# Tuning a minibinder against a Hyphomicrobiales host attachment protein

The binder covers a mostly helical surface of a host attachment protein from Hyphomicrobiales. One long helix supplies nonpolar side chains and a run of charged ones, while a short helical segment, a loop and a strand lie alongside it. The binder is an 86-residue helical miniprotein.

Target sequence: MQEDIMRRETTWVVVADGARARILEALGVGAGLRQIENGTMAGSRDLASEIGSDRPGRSYESVGGQHHAVEPHTPVRESLERAFIEAVIDRLVEAKKAGQFDRLVFVAAPHALGAFRALAPEALQQKVVGTLDKDLTREPNEAIAEAVRAFAPV

Starting binder sequence: MSKEEVLKLLRKVLEIAAKSEEFRKNPYLFRGIVKAFLREARKRGADEDELGAALFDAFLILKKNGFDEEELKKLLEKVAKEILEE

Predicted starting complex, target first:
Amino acid sequence: MQEDIMRRETTWVVVADGARARILEALGVGAGLRQIENGTMAGSRDLASEIGSDRPGRSYESVGGQHHAVEPHTPVRESLERAFIEAVIDRLVEAKKAGQFDRLVFVAAPHALGAFRALAPEALQQKVVGTLDKDLTREPNEAIAEAVRAFAPV
Amino acid sequence: MSKEEVLKLLRKVLEIAAKSEEFRKNPYLFRGIVKAFLREARKRGADEDELGAALFDAFLILKKNGFDEEELKKLLEKVAKEILEE
């Protein structure tokens, strides 16, 4: 039968962490998820390792007594994780402008979800119908579908 | 980190990333890197002239590494618009 007589809203499920993301489409209740074409995005973990390790010598022992170990909080790694989430956001903004989805579920490790909330434009955030703060980037589609069933027709 | 250190690190990140096949195949990563570092520098006090100079440096680094000039101009215009509108 002809499906184009009745338009369905398209729901995308994005699963992400600070270094990788997968974009999937919900196929309808009971039908699960399918990764979209070119739906895998990977950030450069080698860049983060090569640049962000600014840990000083080890000295663990100092003497003096006070150890203010200011652990070098490395802005490089945080900036690269934000850069990756910016890339995911830009891809989603362009897809929304092209009419490729109507609703979004965003599932991400806590730091990546926080970056999404801080960086995504309001127009994109208005399409979000659910979030989960879990890193499911390595899970099979069936496990992701189970996790998001409350928010998406899977 | 100071704004100057952030912008210096942006140049270093771009020099390394421009040689990566992964980065060259995904323009969203390049835009994300430039935007994230420019936002961080602005948060630390960089003004529009400093951000513009850093964006021009990013253009030169990527052009030197063989990225298409017309695509770079389009991406830089998008980044500049987004950063200035914030």

All structures and binding effects here are computed estimates that would need checking by experiment. Each round changes the template, meaning the best design so far, and is compared with it. Substitutions always refer to the binder.

## The nonpolar patch

Round 1 makes M1Y/I16Y, and predicted binding is essentially unchanged. Binder Y1 rests against target P75, which the methionine only grazes. Y16 keeps the isoleucine's contacts with target L47 and E50 but loses target I51, while binder V13 picks up target L80. The larger aromatic side chains rearrange contacts without a net benefit, so the starting design remains the template.

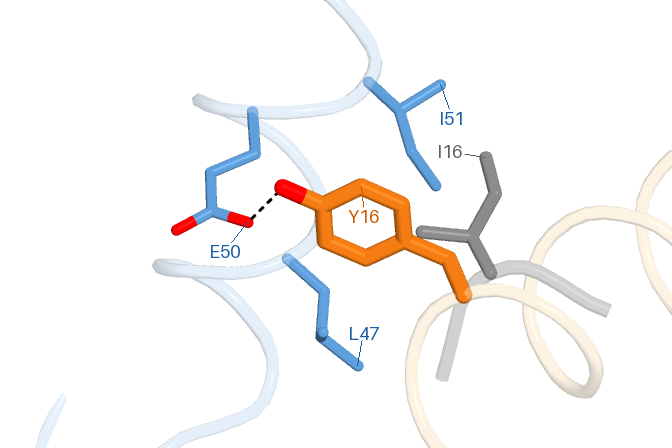
I16Y beside target L47, E50 and I51, with the old side chain in gray, the new one in orange and target residues in blue. Here and below, any dashes link polar atoms that lie close in one sampled model; the discussion ignores those that don't recur across predictions.

Round 2, L9A, brings a large predicted gain. The leucine in binder helix 1 sits against target V76, whereas alanine only brushes V76 and I51. Elsewhere, binder M1 gains target V76 and binder V13 gains target L80, though binder I16 loses target I51. A plausible reading is that leucine is too bulky here, and trimming it lets its neighbours settle onto the target. L9A is carried forward.

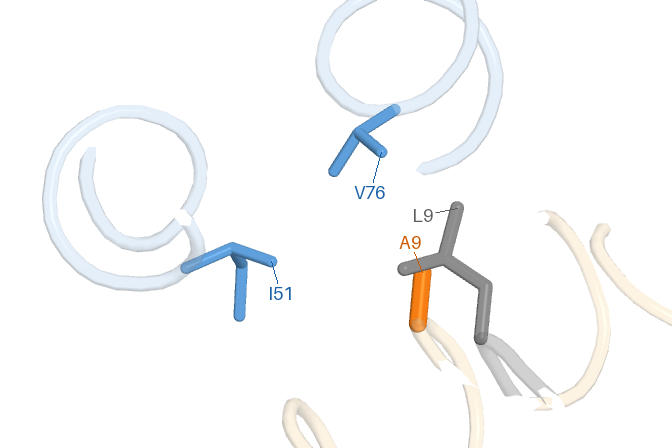
L9A with target I51 and V76.

In round 3, V13I sharply reduces predicted binding. Both side chains touch target I51 and L80, and binder F23 loses its contact with target S44. Isoleucine is only one carbon larger, which suggests a snug site where extra volume shifts the binder, although the contacts alone hardly explain so large an effect. V13 stays.

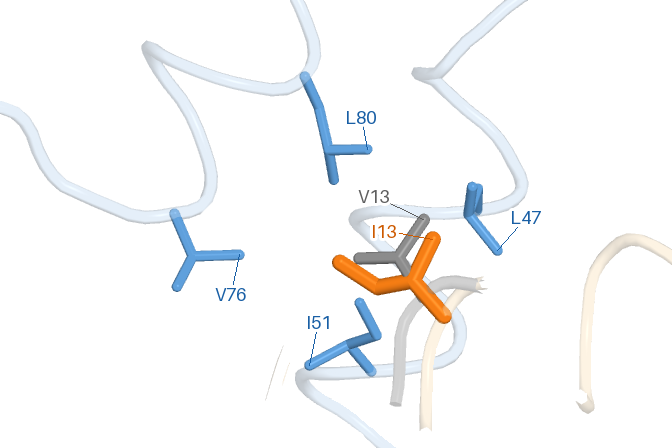
V13I among target L47, I51, V76 and L80.

Round 4 tries F37L, which is predicted to bind much worse. The phenylalanine in binder helix 3 lies against target S79 and L80; leucine keeps L80 but trades S79 for V76. Other contacts shuffle too, with binder I33 losing target A83 and binder F23 moving from target S44 to A42. The broad, flat ring probably sets the spacing between the proteins in a way leucine cannot, and it is retained.

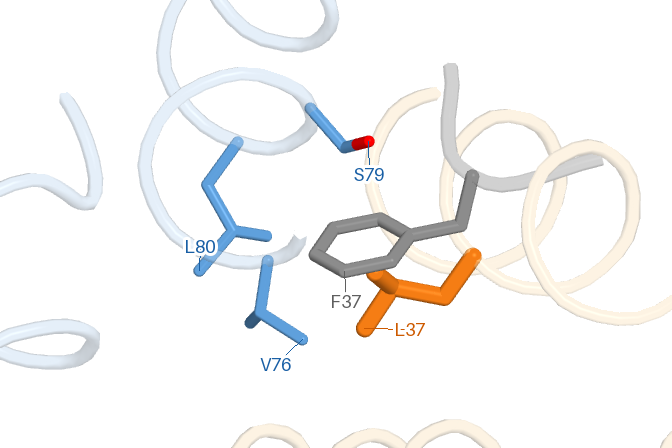
F37L next to target V76, S79 and L80.

## The acidic stripe

Round 5 combines R39V/K78L for a large predicted loss. Binder R39 forms a salt bridge with target E86, and binder K78 has only marginal contact with target E94. Neither replacement keeps a stable hold on the target. The missing salt bridge is a natural suspect, but both changes remove positive charge near an acidic surface, and their effects cannot be separated. The pair is dropped.

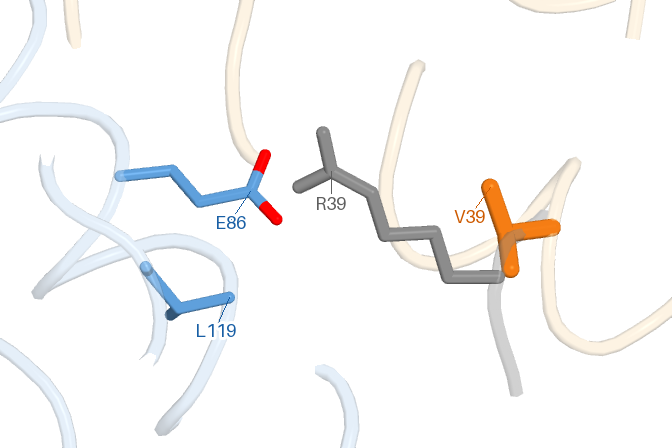
R39V with target E86 and L119.

With R31L/R39Q in round 6, predicted binding is again greatly reduced. In the template, binder R31 pairs with target D90 and E94, and R39 with target E86. Neither leucine nor glutamine can make those ionic pairs. The variant cannot be placed reliably on the target, so there are no new contacts to interpret, and both arginines stay.

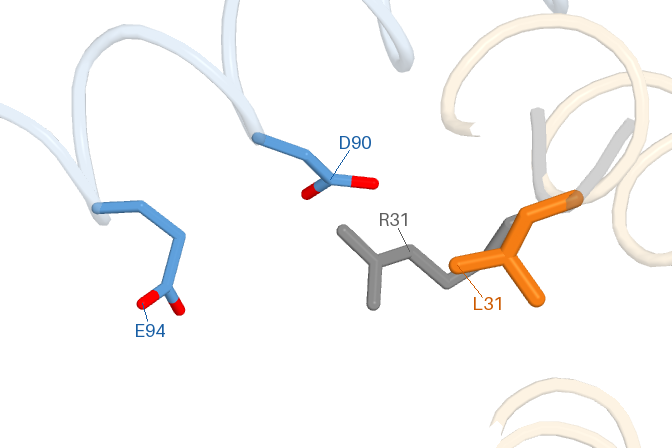
R31L shown with target D90 and E94.

## The edges and centre of the nonpolar patch

Round 7, I16V/F23Y, leaves predicted binding about where it was. Valine touches target L47 just as isoleucine does. In binder helix 2, Y23 keeps the phenylalanine's contacts with target G43, S44 and L47 and adds a hydrogen bond to the S44 backbone. That bond brings no evident reward in this combination, and the template is kept.

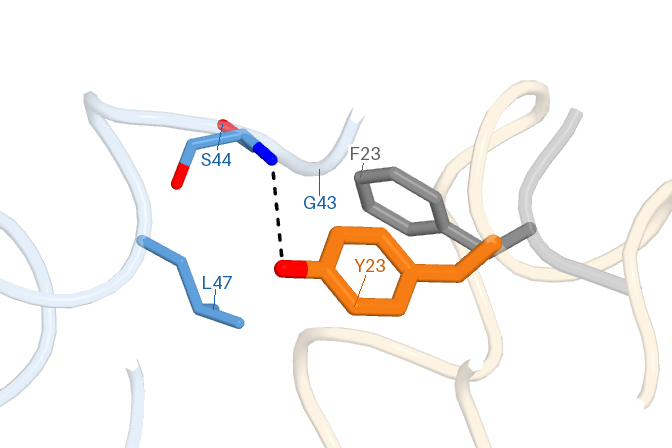
F23Y against target G43, S44 and L47.

Round 8 makes R44E, and the design is predicted to bind worse. Binder R44 only skims target P75, and glutamate makes no lasting contact. So little is lost directly that the contacts do not explain the result. Added negative charge may be unwelcome near this acidic target surface. R44 is retained.

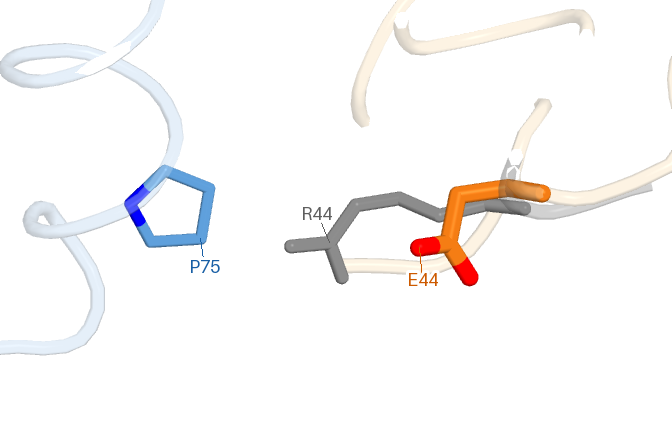
R44E near target P75.

For V13Y in round 9, the predicted loss is large. Valine touches both target I51 and L80, but tyrosine keeps only L80, and binder K35 loses its close packing with target E86. Since isoleucine also fares badly, the simplest inference is that position 13 has little room for anything bigger than valine, which stays.

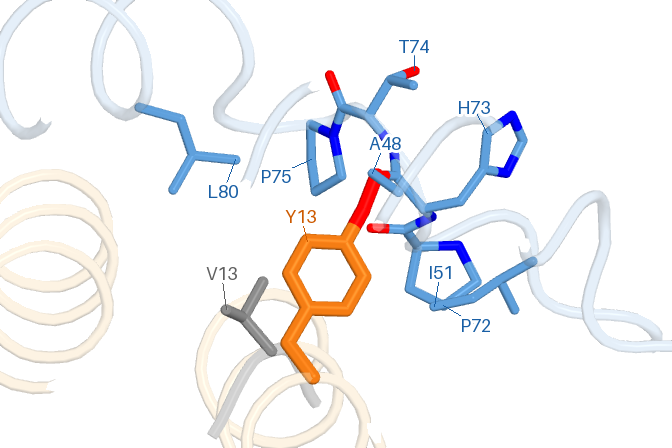
V13Y with target A48, I51, P72, H73, T74, P75 and L80.

## The polar rim and the middle of the long helix

Round 10 introduces I16K/E40D and improves predicted binding. Where isoleucine touches just target L47, lysine lies along L47 and I51 and forms a salt bridge with target E50. This suits a boundary position, since lysine offers a nonpolar stem and a charged tip. Binder E40 hardly reaches target S79, yet the shorter D40 hydrogen-bonds to it and pairs with target R82. Either substitution or both could account for the gain, and both enter the template.

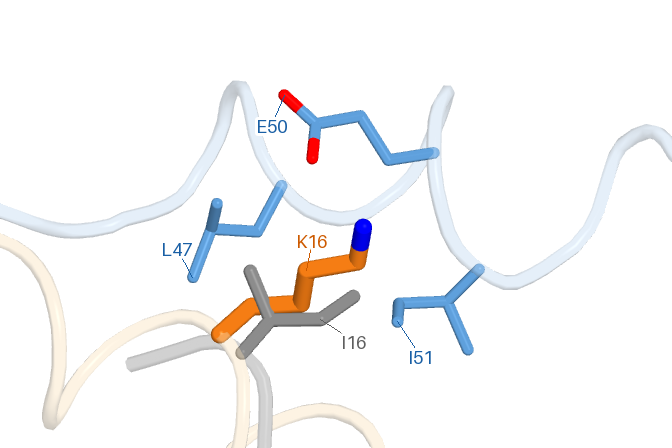
I16K alongside target L47, E50 and I51.

Round 11, R39E, is predicted to bind far worse. The arginine's salt bridge with target E86 is no longer possible, and the model gives no dependable binding arrangement. Repulsion between the new glutamate and target E86 is the likely cause. Position 39 keeps its arginine.

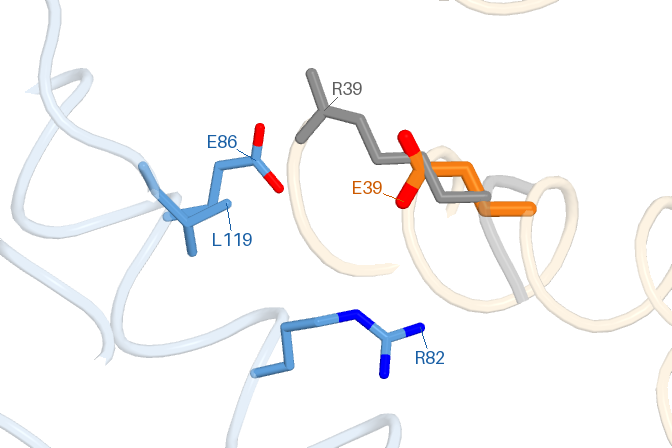
R39E shown with target R82, E86 and L119.

In round 12, A36I/E77G gives a predicted gain. Binder A36 touches only target A83, while isoleucine spreads across target S79, R82, A83 and E86. Position 77, in binder helix 5, makes no sustained target contact before or after. Binder K8 also gains a salt bridge with target D54, binder L29 meets target G43, and binder E82 no longer sits near the like charge of target D90. Filling spare room at 36 is the more visible explanation, but an indirect effect of G77 cannot be excluded. Both are carried forward.

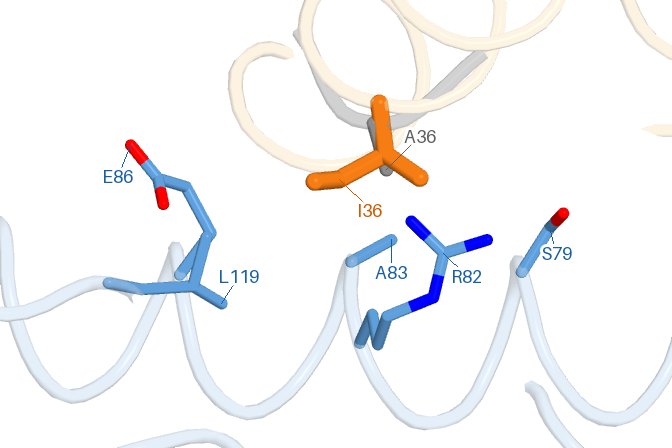
A36I amid target S79, R82, A83, E86 and L119.

Round 13 tests R31Y, and predicted binding is much reduced. Tyrosine leans on target D90 but cannot replace the arginine's salt bridges to D90 and E94. Pairings between binder K8 and target D54, binder K16 and target E50, and binder R39 and target E86 disappear as well. This single change suggests that R31 helps position the whole binder, so it stays.

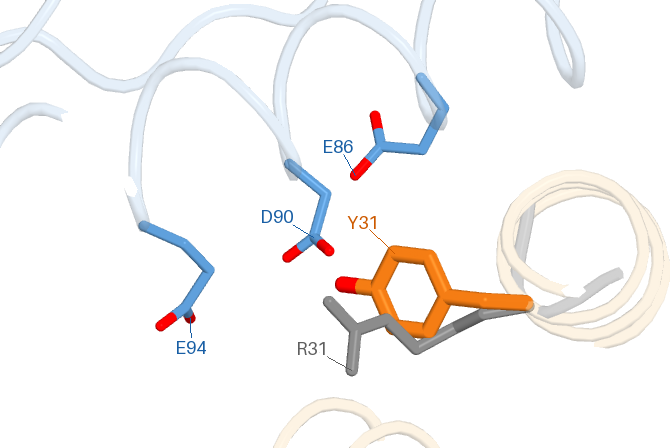
R31Y facing target E86, D90 and E94.

Round 14 makes F23Y alone, with no appreciable change in predicted binding. The hydroxyl-bearing ring again adds a hydrogen bond to the backbone of target S44, but it gives up target A42. Binder K8, E22 and L29 lose their contacts with target D54, A42 and G43, respectively. These losses may offset the new bond, and the template keeps F23.

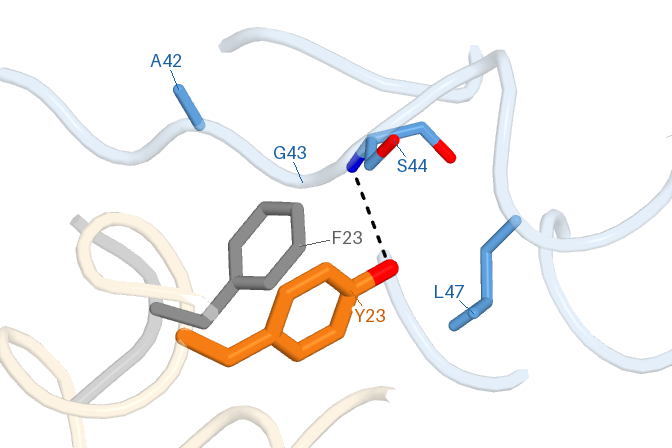
F23Y beside target A42, G43, S44 and L47.

I36M, in round 15, reduces predicted binding. Methionine keeps target S79, R82 and A83 but exchanges target E86 for L119. The compact, branched isoleucine probably fits this spot better than a long, flexible chain does. I36 is retained.

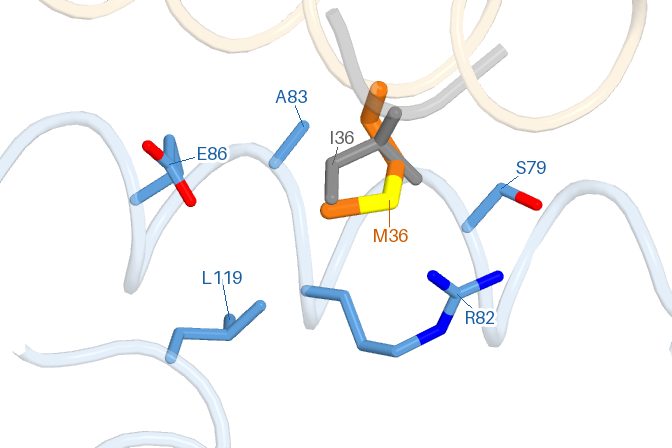
I36M with target S79, R82, A83, E86 and L119.

## The far end of the long helix

Round 16, Y28F, produces a predicted loss. Either ring lies across target A87, D90, R91 and E94, but only tyrosine hydrogen-bonds to E94. The links from binder K8 to target D54 and from binder L29 to target G43 also go. Because the substitution removes only a hydroxyl, that hydrogen bond probably matters, and Y28 stays.

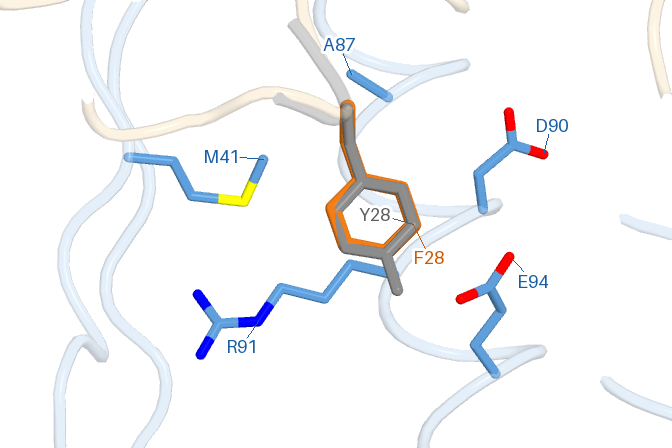
Y28F with target M41, A87, D90, R91 and E94.

Round 17 pairs Y28F/F56Y and is also predicted to bind worse. Position 56, in binder helix 4, has no persistent contact with the target as either residue. F28 again lacks the hydrogen bond to target E94, and the same K8 and L29 contacts vanish. F56Y offers no evident compensation, so neither substitution is kept.

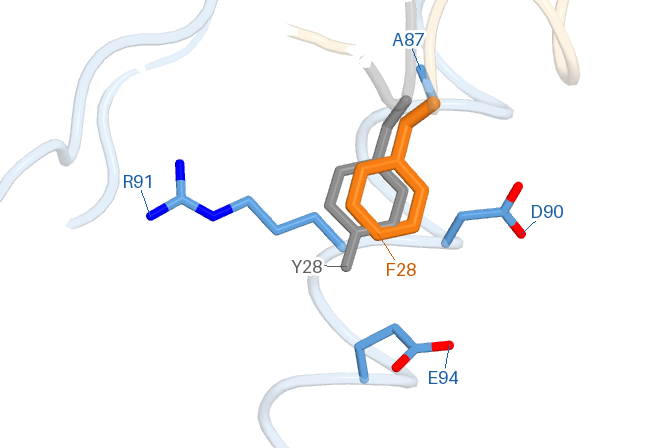
Y28F, from the Y28F/F56Y variant, against target A87, D90, R91 and E94.

In round 18, Y28F/R39M reduces predicted binding. F28 loses both the hydrogen bond to target E94 and contact with target R91, while M39 leaves target E86 unpaired by that position. Salt bridges from binder K8, R31 and K35 to target D54, E94 and D90, respectively, are also lost. Even so, the loss is of the same broad size as for Y28F alone, so methionine may be less disruptive at 39 than glutamate. The template stands.

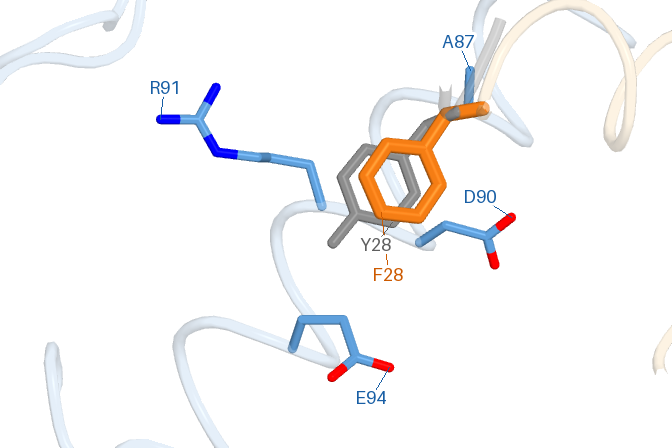
Y28F, from the Y28F/R39M variant, near target A87, D90, R91 and E94.

## What the target wants

The best design is the round 12 template, carrying L9A/I16K/A36I/E40D/E77G. It is predicted to bind far better than the starting design, with a confidently modelled interface.

Final binder sequence: MSKEEVLKALRKVLEKAAKSEEFRKNPYLFRGIVKIFLRDARKRGADEDELGAALFDAFLILKKNGFDEEELKKLLGKVAKEILEE

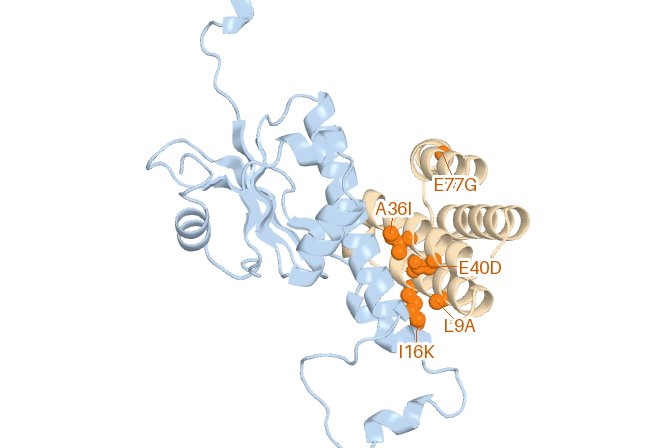
The final complex, with the target in pale blue, the binder in pale orange and side chains that differ from the start as orange spheres.

Over target I51, V76 and L80, the predictions favor a close fit: alanine at binder position 9, valine at 13 and phenylalanine at 37. Isoleucine suits position 36, over target A83, while either phenylalanine or tyrosine serves at 23, by the target loop.

Along target E86, D90 and E94, they favor positive side chains, especially R31 and also R39, together with the hydroxyl of Y28. Binder K35 joins this network but is never varied. At the rim, K16 and D40 are favored as a pair, complementing target E50 and R82.

The predictions argue against extra bulk at binder positions 9 and 13, leucine at 37, methionine at 36, glutamate at 39 or 44, and giving up the charge at 31 or the hydroxyl at 28.